Scientist: How does a nanobody grip exposed strands where hydrophobic side chains sit among charged ones and backbone groups would otherwise bond to water? That is the problem with our target, a gamma-butyrobetaine hydroxylase-like N-terminal domain-containing protein from Lacipirellulaceae.

The target is: MSIISAPRDVQALRGESVLRIVWPDREDRLAFRFARGECQCAQCVNEWTGARILDPETVPLDITIEQMELVGAYAVRIHWSDGHQSGLYTWERLRKLGEQSTSSGSAS

The starting nanobody is: DVQLQESGGGLVQAGGSLRLSCAASGSFSNFNSPGWWRQAPGKEREFVARIDRRGRTELADSVKGRFTISIDSAENTLALQMNRLKPEDTAVYYCFASRYRFYWGQGTQVTVSS

Here is the predicted structure of the unmutated complex.
């Protein structure tokens, strides 16, 4: 298993409602609503029990990214249009979500 | 796309000062928290300072009280004033901006001699 390096590029494509992540070896595209529903911060997931606090069905269909901030060498913090901004997405987490989305939507 | 260009790096004795500047091809008002990162040889790139649209600043603990970040809206430049420099401040300093994408400058070398 390789250590996940920072992607070459991360773009919030607001016109497509897609977070585009360019890795050295592949490109992933995450729907904003999917990525928002997968937030793992303490406001979205109970850190003691692991139970989801955020109900993904309550995420607005038109959710968008208002800005992104780089955190250390390992993560991005995303400011969502619903006011949520405490979630960190590590590069490892984003890579796993990208692989999950490709598996779910594959027509190869 | 947005281009960032740093200037002001160089060699300075410990205890000295330098002022870094970053020019952007687009207005800094288009970004929420432009700032500075640095990378010393053999180390990970690390956060130094950022300033938001309202002028609120955040600095890394290692530089608080020594570094000041500012934006000159008339000149459309982002500045980092670095005072009381230490050898451990030696690094390549990168201008950084983000909103819907990450933008990096090419970097400017700062070397602090003992």
């Amino acid at each position: 298993m390789s250590i996940i390096s920072a992607p070459r590029d991360v773009q919030a494509l607001r016109g497509e409602s897609v977070l585009r992540i360019v890795w050295p070896d592949r490109e992933d595209r995450l729907a904003f609503r999917f990525a928002r529903g997968e937030c793992q911060c303490a406001q979205c997931v109970n850190e003691w029990t692991g139970a989801r606090i955020l109900d993904p069905e309550t995420v607005p269909l038109d959710i968008t990214i208002e800005q992104m901030e780089l955190v250390g060498a390992y993560a991005v913090r995303i400011h969502w249009s619903d006011g949520h901004q405490s979630g960190l997405y590590t590069w490892e987490r984003l890579r796993k979500l990208g692989e999950q989305s490709t598996s779910s939507g594959s027509a190869s | 796309d947005v281009q960032l260009q740093e200037s002001g790096g160089g060699l300075v004795q410990a205890g000295g000062s330098l002022r870094l500047s970053c020019a952007a091809s687009g207005s800094f008002s288009n970004f929420n928290s432009p700032g500075w990162w640095r990378q010393a040889p053999g180390k990970e790139r690390e956060f130094v300072a950022r300033i938001d649209r309202r002028g609120r600043t955040e600095l890394a603990d290692s530089v608080k009280g020594r570094f000041t970040i500012s934006i000159d809206s008339a000149e459309n430049t982002l500045a980092l004033q670095m005072n009381r420099l230490k050898p451990e401040d030696t690094a390549v300093y990168y201008c950084f901006a983000s909103r819907y994408r990450f933008y990096w400058g090419q970097g400017t070398q700062v070397t602090v001699s003992s």

Colleague: Numbering is sequential along each chain. All structures and binding effects here are computed, not measured. Each mutant is built on and compared with the reference, the best design so far. Initially, the binder's CDR3 loop forms backbone hydrogen bonds with target A12 and M68, while its framework rests against target L70.

Scientist: Does Y100M with R101S, both in CDR3, make this a weaker binder?

Colleague: Yes, far weaker in the prediction. Binder Y100 hydrogen-bonds to target R14, and R101 forms a salt bridge with target D9. The new side chains cannot reproduce that pair of interactions, and no reliable complex emerges.

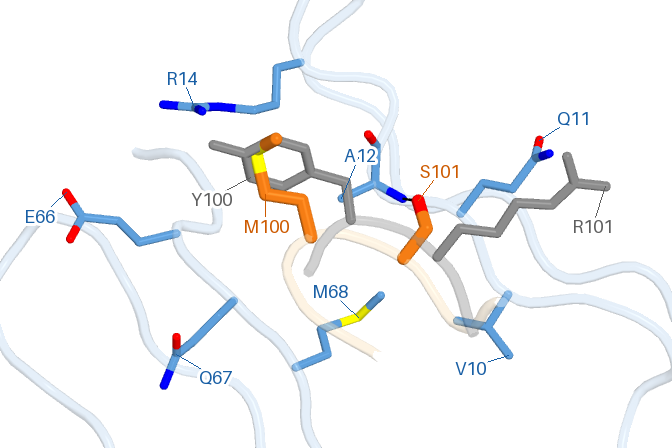
Y100M and R101S near target Q11, A12 and R14, with old side chains gray, new ones orange and target residues blue. Dashes in these pictures mark polar contacts in a single prediction; the text counts only contacts that most of the models share.

Scientist: Is Y100F with R101D an improvement or a regression?

Colleague: A large predicted regression, again with no dependable structure. Phenylalanine lacks tyrosine's hydroxyl, and aspartate would put negative charge beside target D9, possibly turning attraction into repulsion.

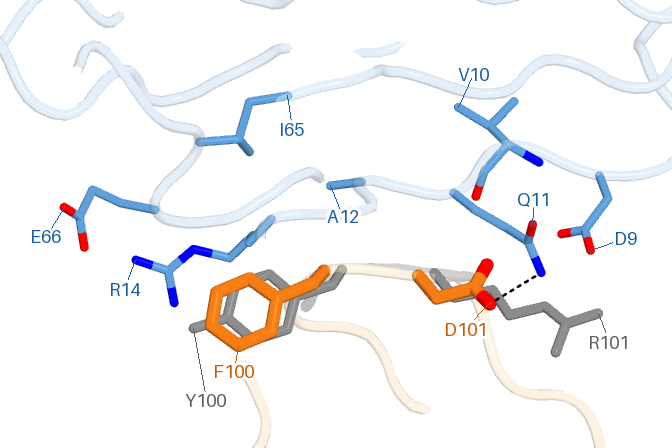
Y100F and R101D near target D9, Q11 and R14.

Scientist: Does combining S98I, Y100M and R101S leave affinity intact?

Colleague: Predicted affinity actually increases, and this becomes the reference. Binder S98 hydrogen-bonds to the backbone of target M68, whereas isoleucine packs against M68, E69 and L70. M100 keeps the backbone bond to target A12 and lies along R14, I65 and E66, while S101 touches Q11 without the salt bridge. In CDR1, N32 and S33 gain bonds to the target backbone at M68 and L70.

Only S98I separates this from the first mutant, so it makes the difference in this background, probably by covering hydrophobic surface.

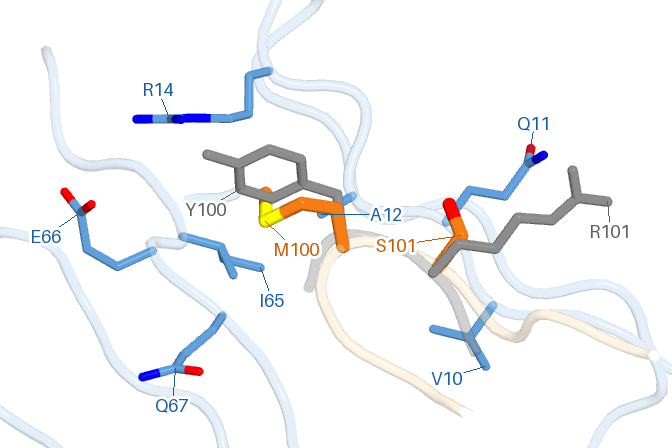
Y100M and R101S near target Q11, R14, I65 and E66.

Scientist: Is R99N with M100N worth synthesizing for tighter binding?

Colleague: No, it is predicted to bind far worse. N99 retains the backbone bond to target M68, but N100 touches only R14, losing I65, E66 and its bond to A12. Short, polar asparagine may cover that surface poorly. Binder S33 and R50 also lose hydrogen bonds.

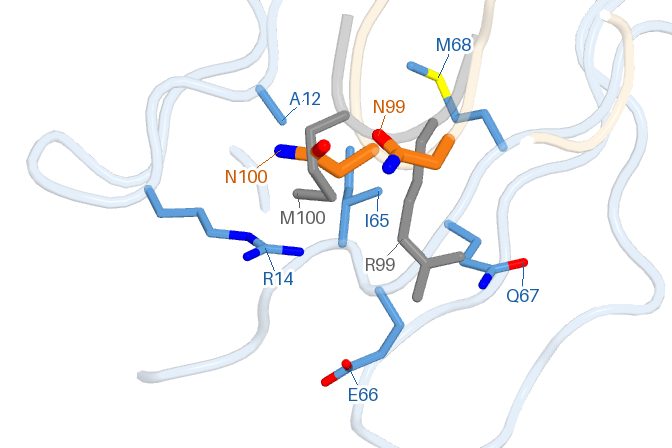
R99N and M100N near target A12, R14 and M68.

Scientist: Do I98E and R99L weaken binding?

Colleague: Yes, greatly, according to the prediction, which finds no convincing placement. Glutamate would bring a charge against target L70 and acidic E69, where isoleucine fits. That is a plausible cause, though R99L may contribute.

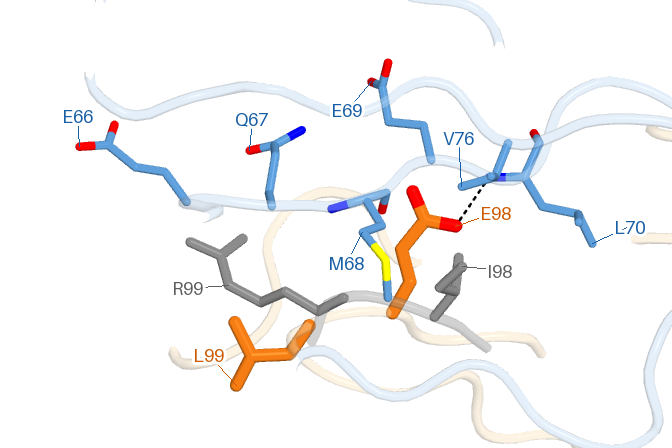
I98E and R99L near target M68, E69 and L70.

Scientist: Is S33R alone a step forward or back?

Colleague: A long step back in predicted binding. Binder S33 nestles against target L70 and bonds to its backbone. The mutant's pose is uncertain, but a long, charged side chain may be hard to accommodate beside that leucine.

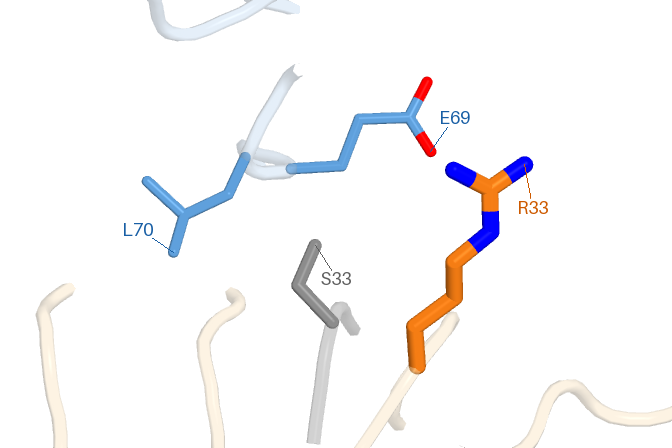
S33R near target E69 and L70.

Scientist: Does affinity survive N32Y, R99D and M100Y?

Colleague: No, predicted affinity drops sharply. Binder N32 hydrogen-bonds to target Q67 and the M68 backbone, which a bulky tyrosine may not manage, and D99 would add charge near acidic target E66. Without a trustworthy structure, neither explanation can be singled out.

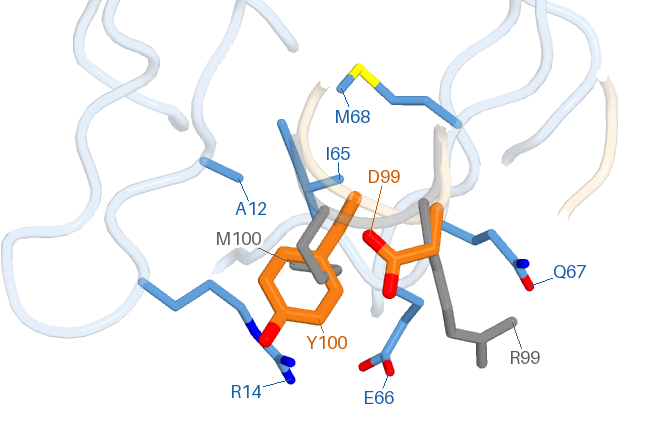
R99D and M100Y near target R14, E66 and Q67.

Scientist: Would N32M, S33Y and M100Y be worth making together?

Colleague: No, much weaker binding is expected. M32 touches target Q67 and E69 but loses both of asparagine's hydrogen bonds. Y33 keeps the bond to target L70, while Y100 retains methionine's packing partners but loses the A12 backbone bond. Binder S101 gains backbone partners, yet R50 and F96 lose contact. The larger side chains may disturb the overall fit.

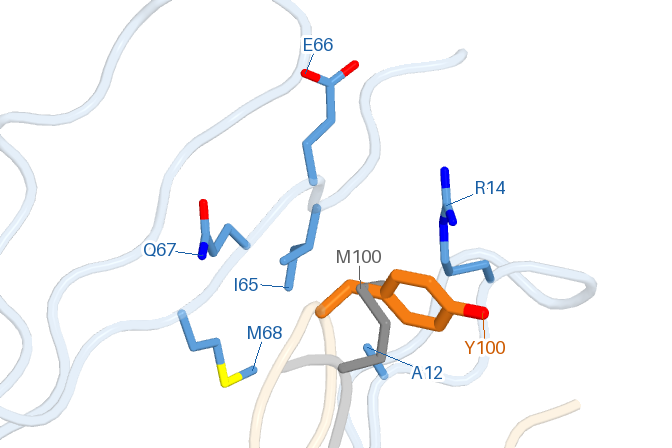
M100Y near target A12, R14, I65 and E66.

Scientist: Do F31L and S101A make it a weaker binder?

Colleague: No, a stronger one by prediction, and it becomes the reference. Neither phenylalanine nor leaner leucine at CDR1 position 31 touches the target consistently, and A101 meets target Q11 just as serine does. These contacts don't explain the gain, and neither substitution can take sole credit.

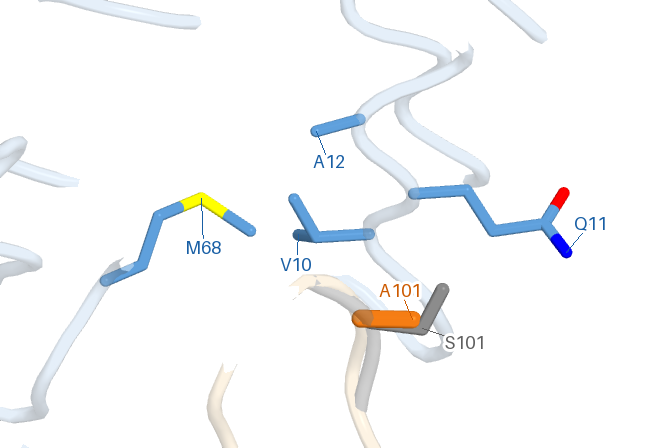
S101A near target V10, Q11 and A12.

Scientist: Is A101G with F102Y an improvement or a regression?

Colleague: A large computed regression. G101 only grazes the target. In the reference, binder F102 lies among target P7, R8, D9, V10, L70 and W91. Tyrosine adds hydrogen bonds to P7 and Q11 but loses L70 and W91, and binder W104 loses its bond to the target R8 backbone. The hydroxyl may suit this hydrophobic patch poorly, or glycine may loosen the loop.

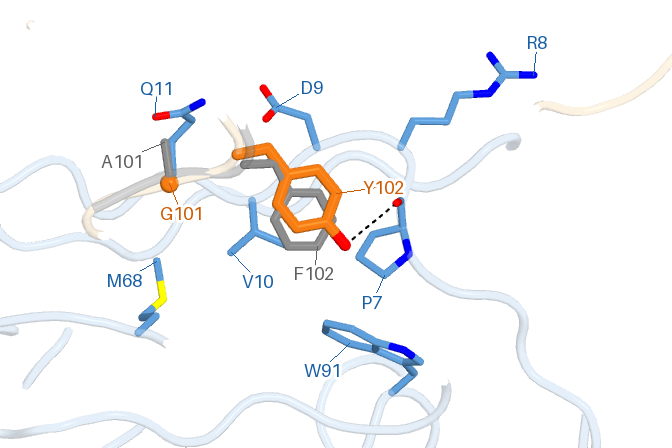
A101G and F102Y near target P7, V10, Q11 and W91.

Scientist: Does F102L leave affinity intact?

Colleague: No, modelled affinity drops. Leucine keeps the backbone bond with target V10 and packs against D9 and V10, but no longer reaches P7, R8, L70 or W91. Binder I98 also loses target L70, and W104 its hydrogen bond. Hydrophobicity alone seems insufficient without the ring's breadth.

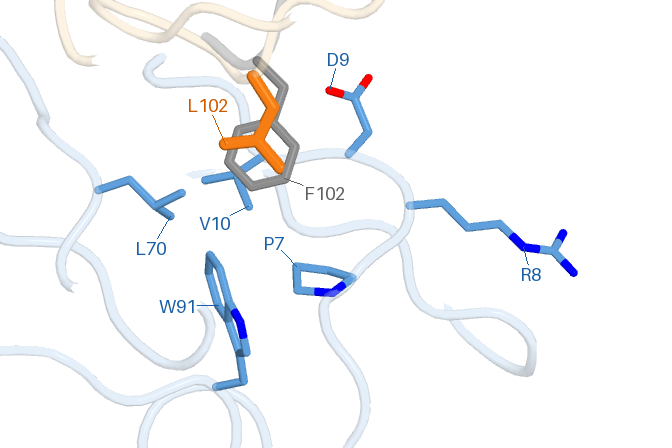
F102L near target P7, V10, L70 and W91.

Scientist: Is S33V with F102R worth synthesizing?

Colleague: No, it is predicted to bind far worse and has no credible bound structure. Valine removes the hydroxyl beside target L70, and arginine puts a charge where phenylalanine meets target V10 and W91. Either could be costly.

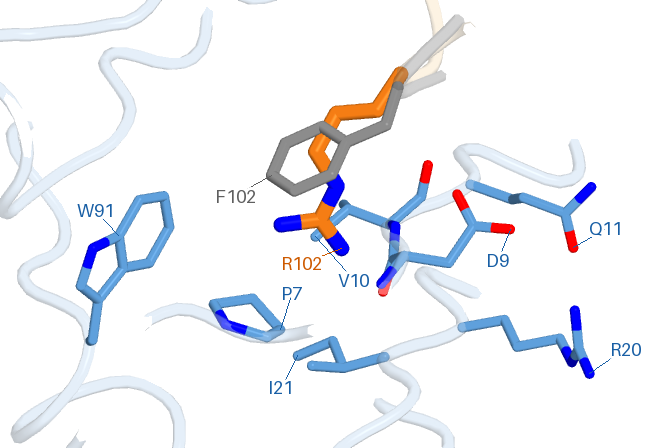
F102R, overlaid on the reference pose, near target D9, V10 and W91.

Scientist: Does S33V with F102K weaken binding?

Colleague: Yes, the predicted loss is again large, with the pose unresolved. Lysine might pair with target D9, but offers no ring for the hydrophobic patch. Since both mutants carry S33V, charge alone cannot be blamed.

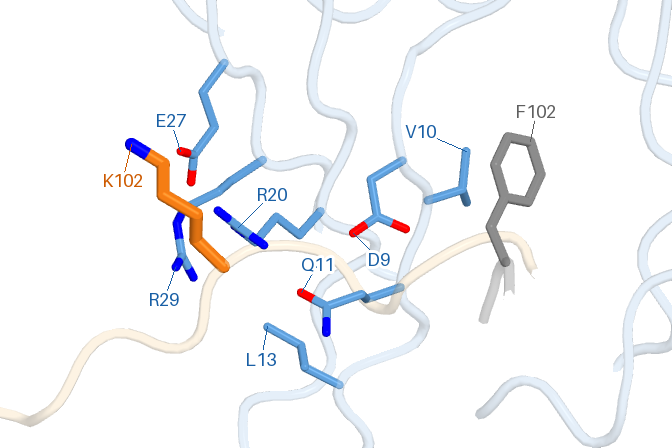
F102K, overlaid on the reference pose, near target D9, V10 and Q11.

Scientist: Is N32H with F102M better or worse than the reference?

Colleague: Worse, in the prediction. H32 keeps the bond to target Q67 but loses the one to M68. M102 reaches target P7, D9, V10 and W91 but misses R8 and L70, and binder R99 lets go of Q67. Both replacements appear to be only partial mimics.

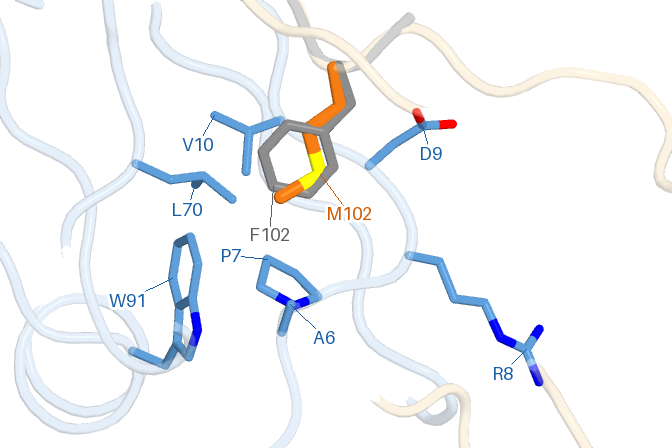
F102M near target P7, V10, L70 and W91.

Scientist: Is affinity preserved with N32L, F96Y and F102Y?

Colleague: No, computed affinity falls steeply, and the placement is unreliable. Leucine lacks asparagine's hydrogen-bonding amide, and both phenylalanines, which touch target L70, acquire hydroxyls. Polarity may be leaving where it helps and arriving where it hinders.

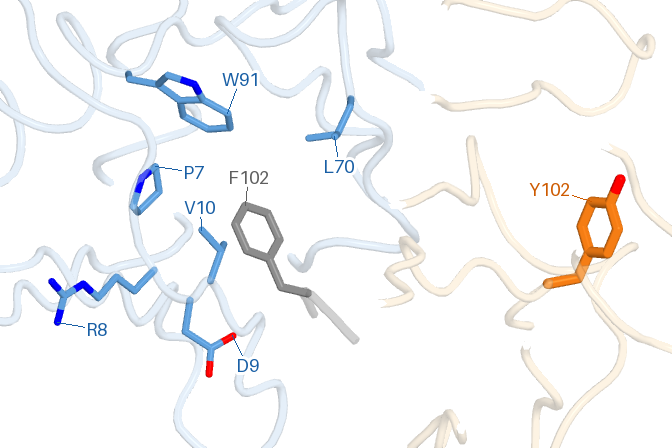
F102Y, overlaid on the reference pose, near target V10, L70 and W91.

Scientist: Is the F96L, R99I and F102Y mutant worth making?

Colleague: No, expect far weaker binding, with no well-defined complex. Isoleucine cannot supply binder R99's side-chain bond to target Q67, and both rings against target L70 change. The losses may add up.

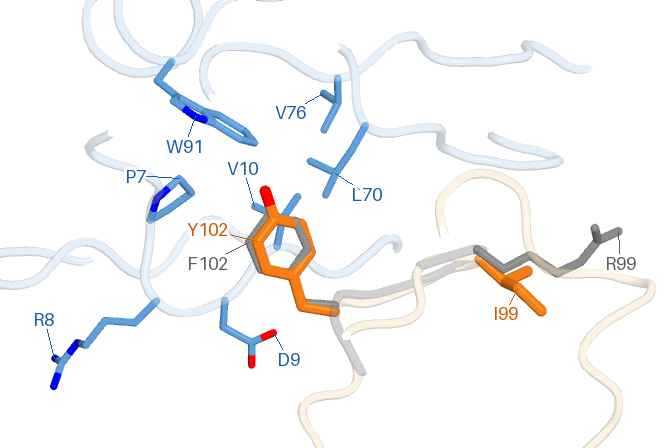
R99I and F102Y near target V10, L70 and W91.

Scientist: Do R50Q, I98T and F102V make it weaker?

Colleague: Yes, much weaker by prediction, without a settled pose. Threonine and valine shrink two hydrophobic side chains touching target L70, which probably hurts. Glutamine shortens CDR2's R50, which bonds to the target G72 backbone, but its effect cannot be separated.

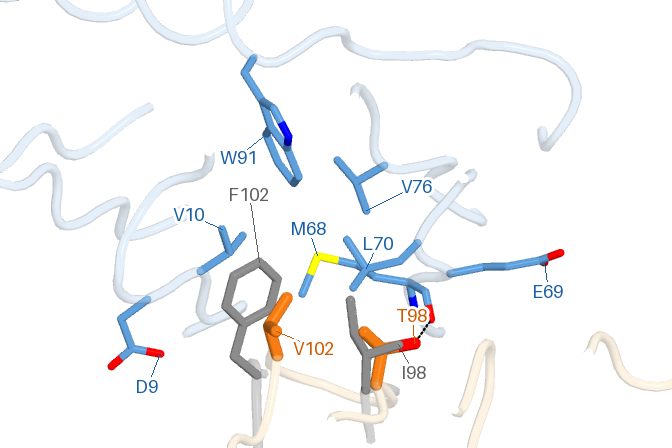
I98T and F102V near target V10, M68, L70 and W91.

Scientist: Is R50N an improvement or a regression?

Colleague: A predicted improvement, making it the reference. Asparagine gives up arginine's bond to target G72 and only brushes that residue, while framework W37 gains contact with target A6. The bond seems dispensable, and a shorter side chain may let the framework settle closer.

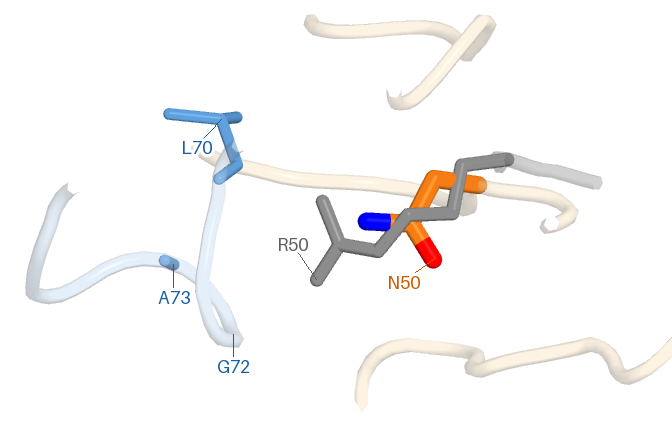
R50N near target L70, G72 and A73.

Scientist: Which design comes out best overall?

Colleague: That one, carrying F31L, R50N, S98I, Y100M and R101A. It is predicted to bind far better than the start, with a confidently modelled interface.

Its sequence is: DVQLQESGGGLVQAGGSLRLSCAASGSFSNLNSPGWWRQAPGKEREFVANIDRRGRTELADSVKGRFTISIDSAENTLALQMNRLKPEDTAVYYCFAIRMAFYWGQGTQVTVSS

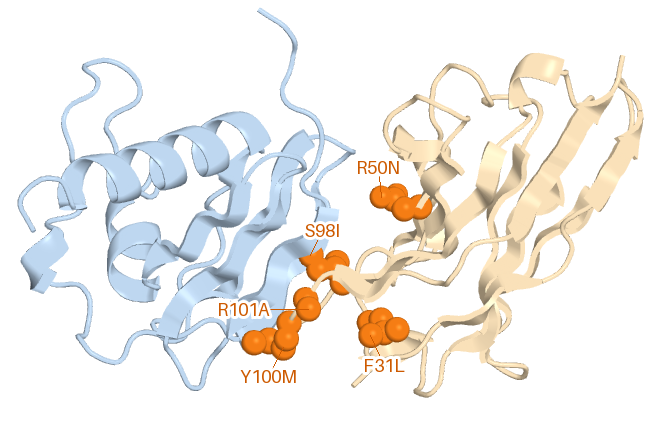
The whole final complex, with the target pale blue, the binder pale orange and side chains that differ from the start as orange spheres.

Scientist: So what does this target want from a binder?

Colleague: The predictions favor hydrophobic cover over hydrogen-bonded strands. Binder W37, F96 and I98 surround target L70, and phenylalanine suits position 102, against target P7, V10 and W91. The backbones of binder 99, 100 and 102 pair with target M68, A12 and V10. Small, polar N32 and S33 add hydrogen bonds, as does R99 with target Q67.

With I98 present, methionine at 100 and alanine at 101 serve well, and the salt bridge to target D9 is unnecessary. Asparagine is preferred to arginine at 50. The clearest things to avoid are arginine at 33 and trading the ring at 102 for leucine. Judging from combined substitutions only, the predictions also disfavor charge or polarity at 98 and 102, and bulkier replacements at 32.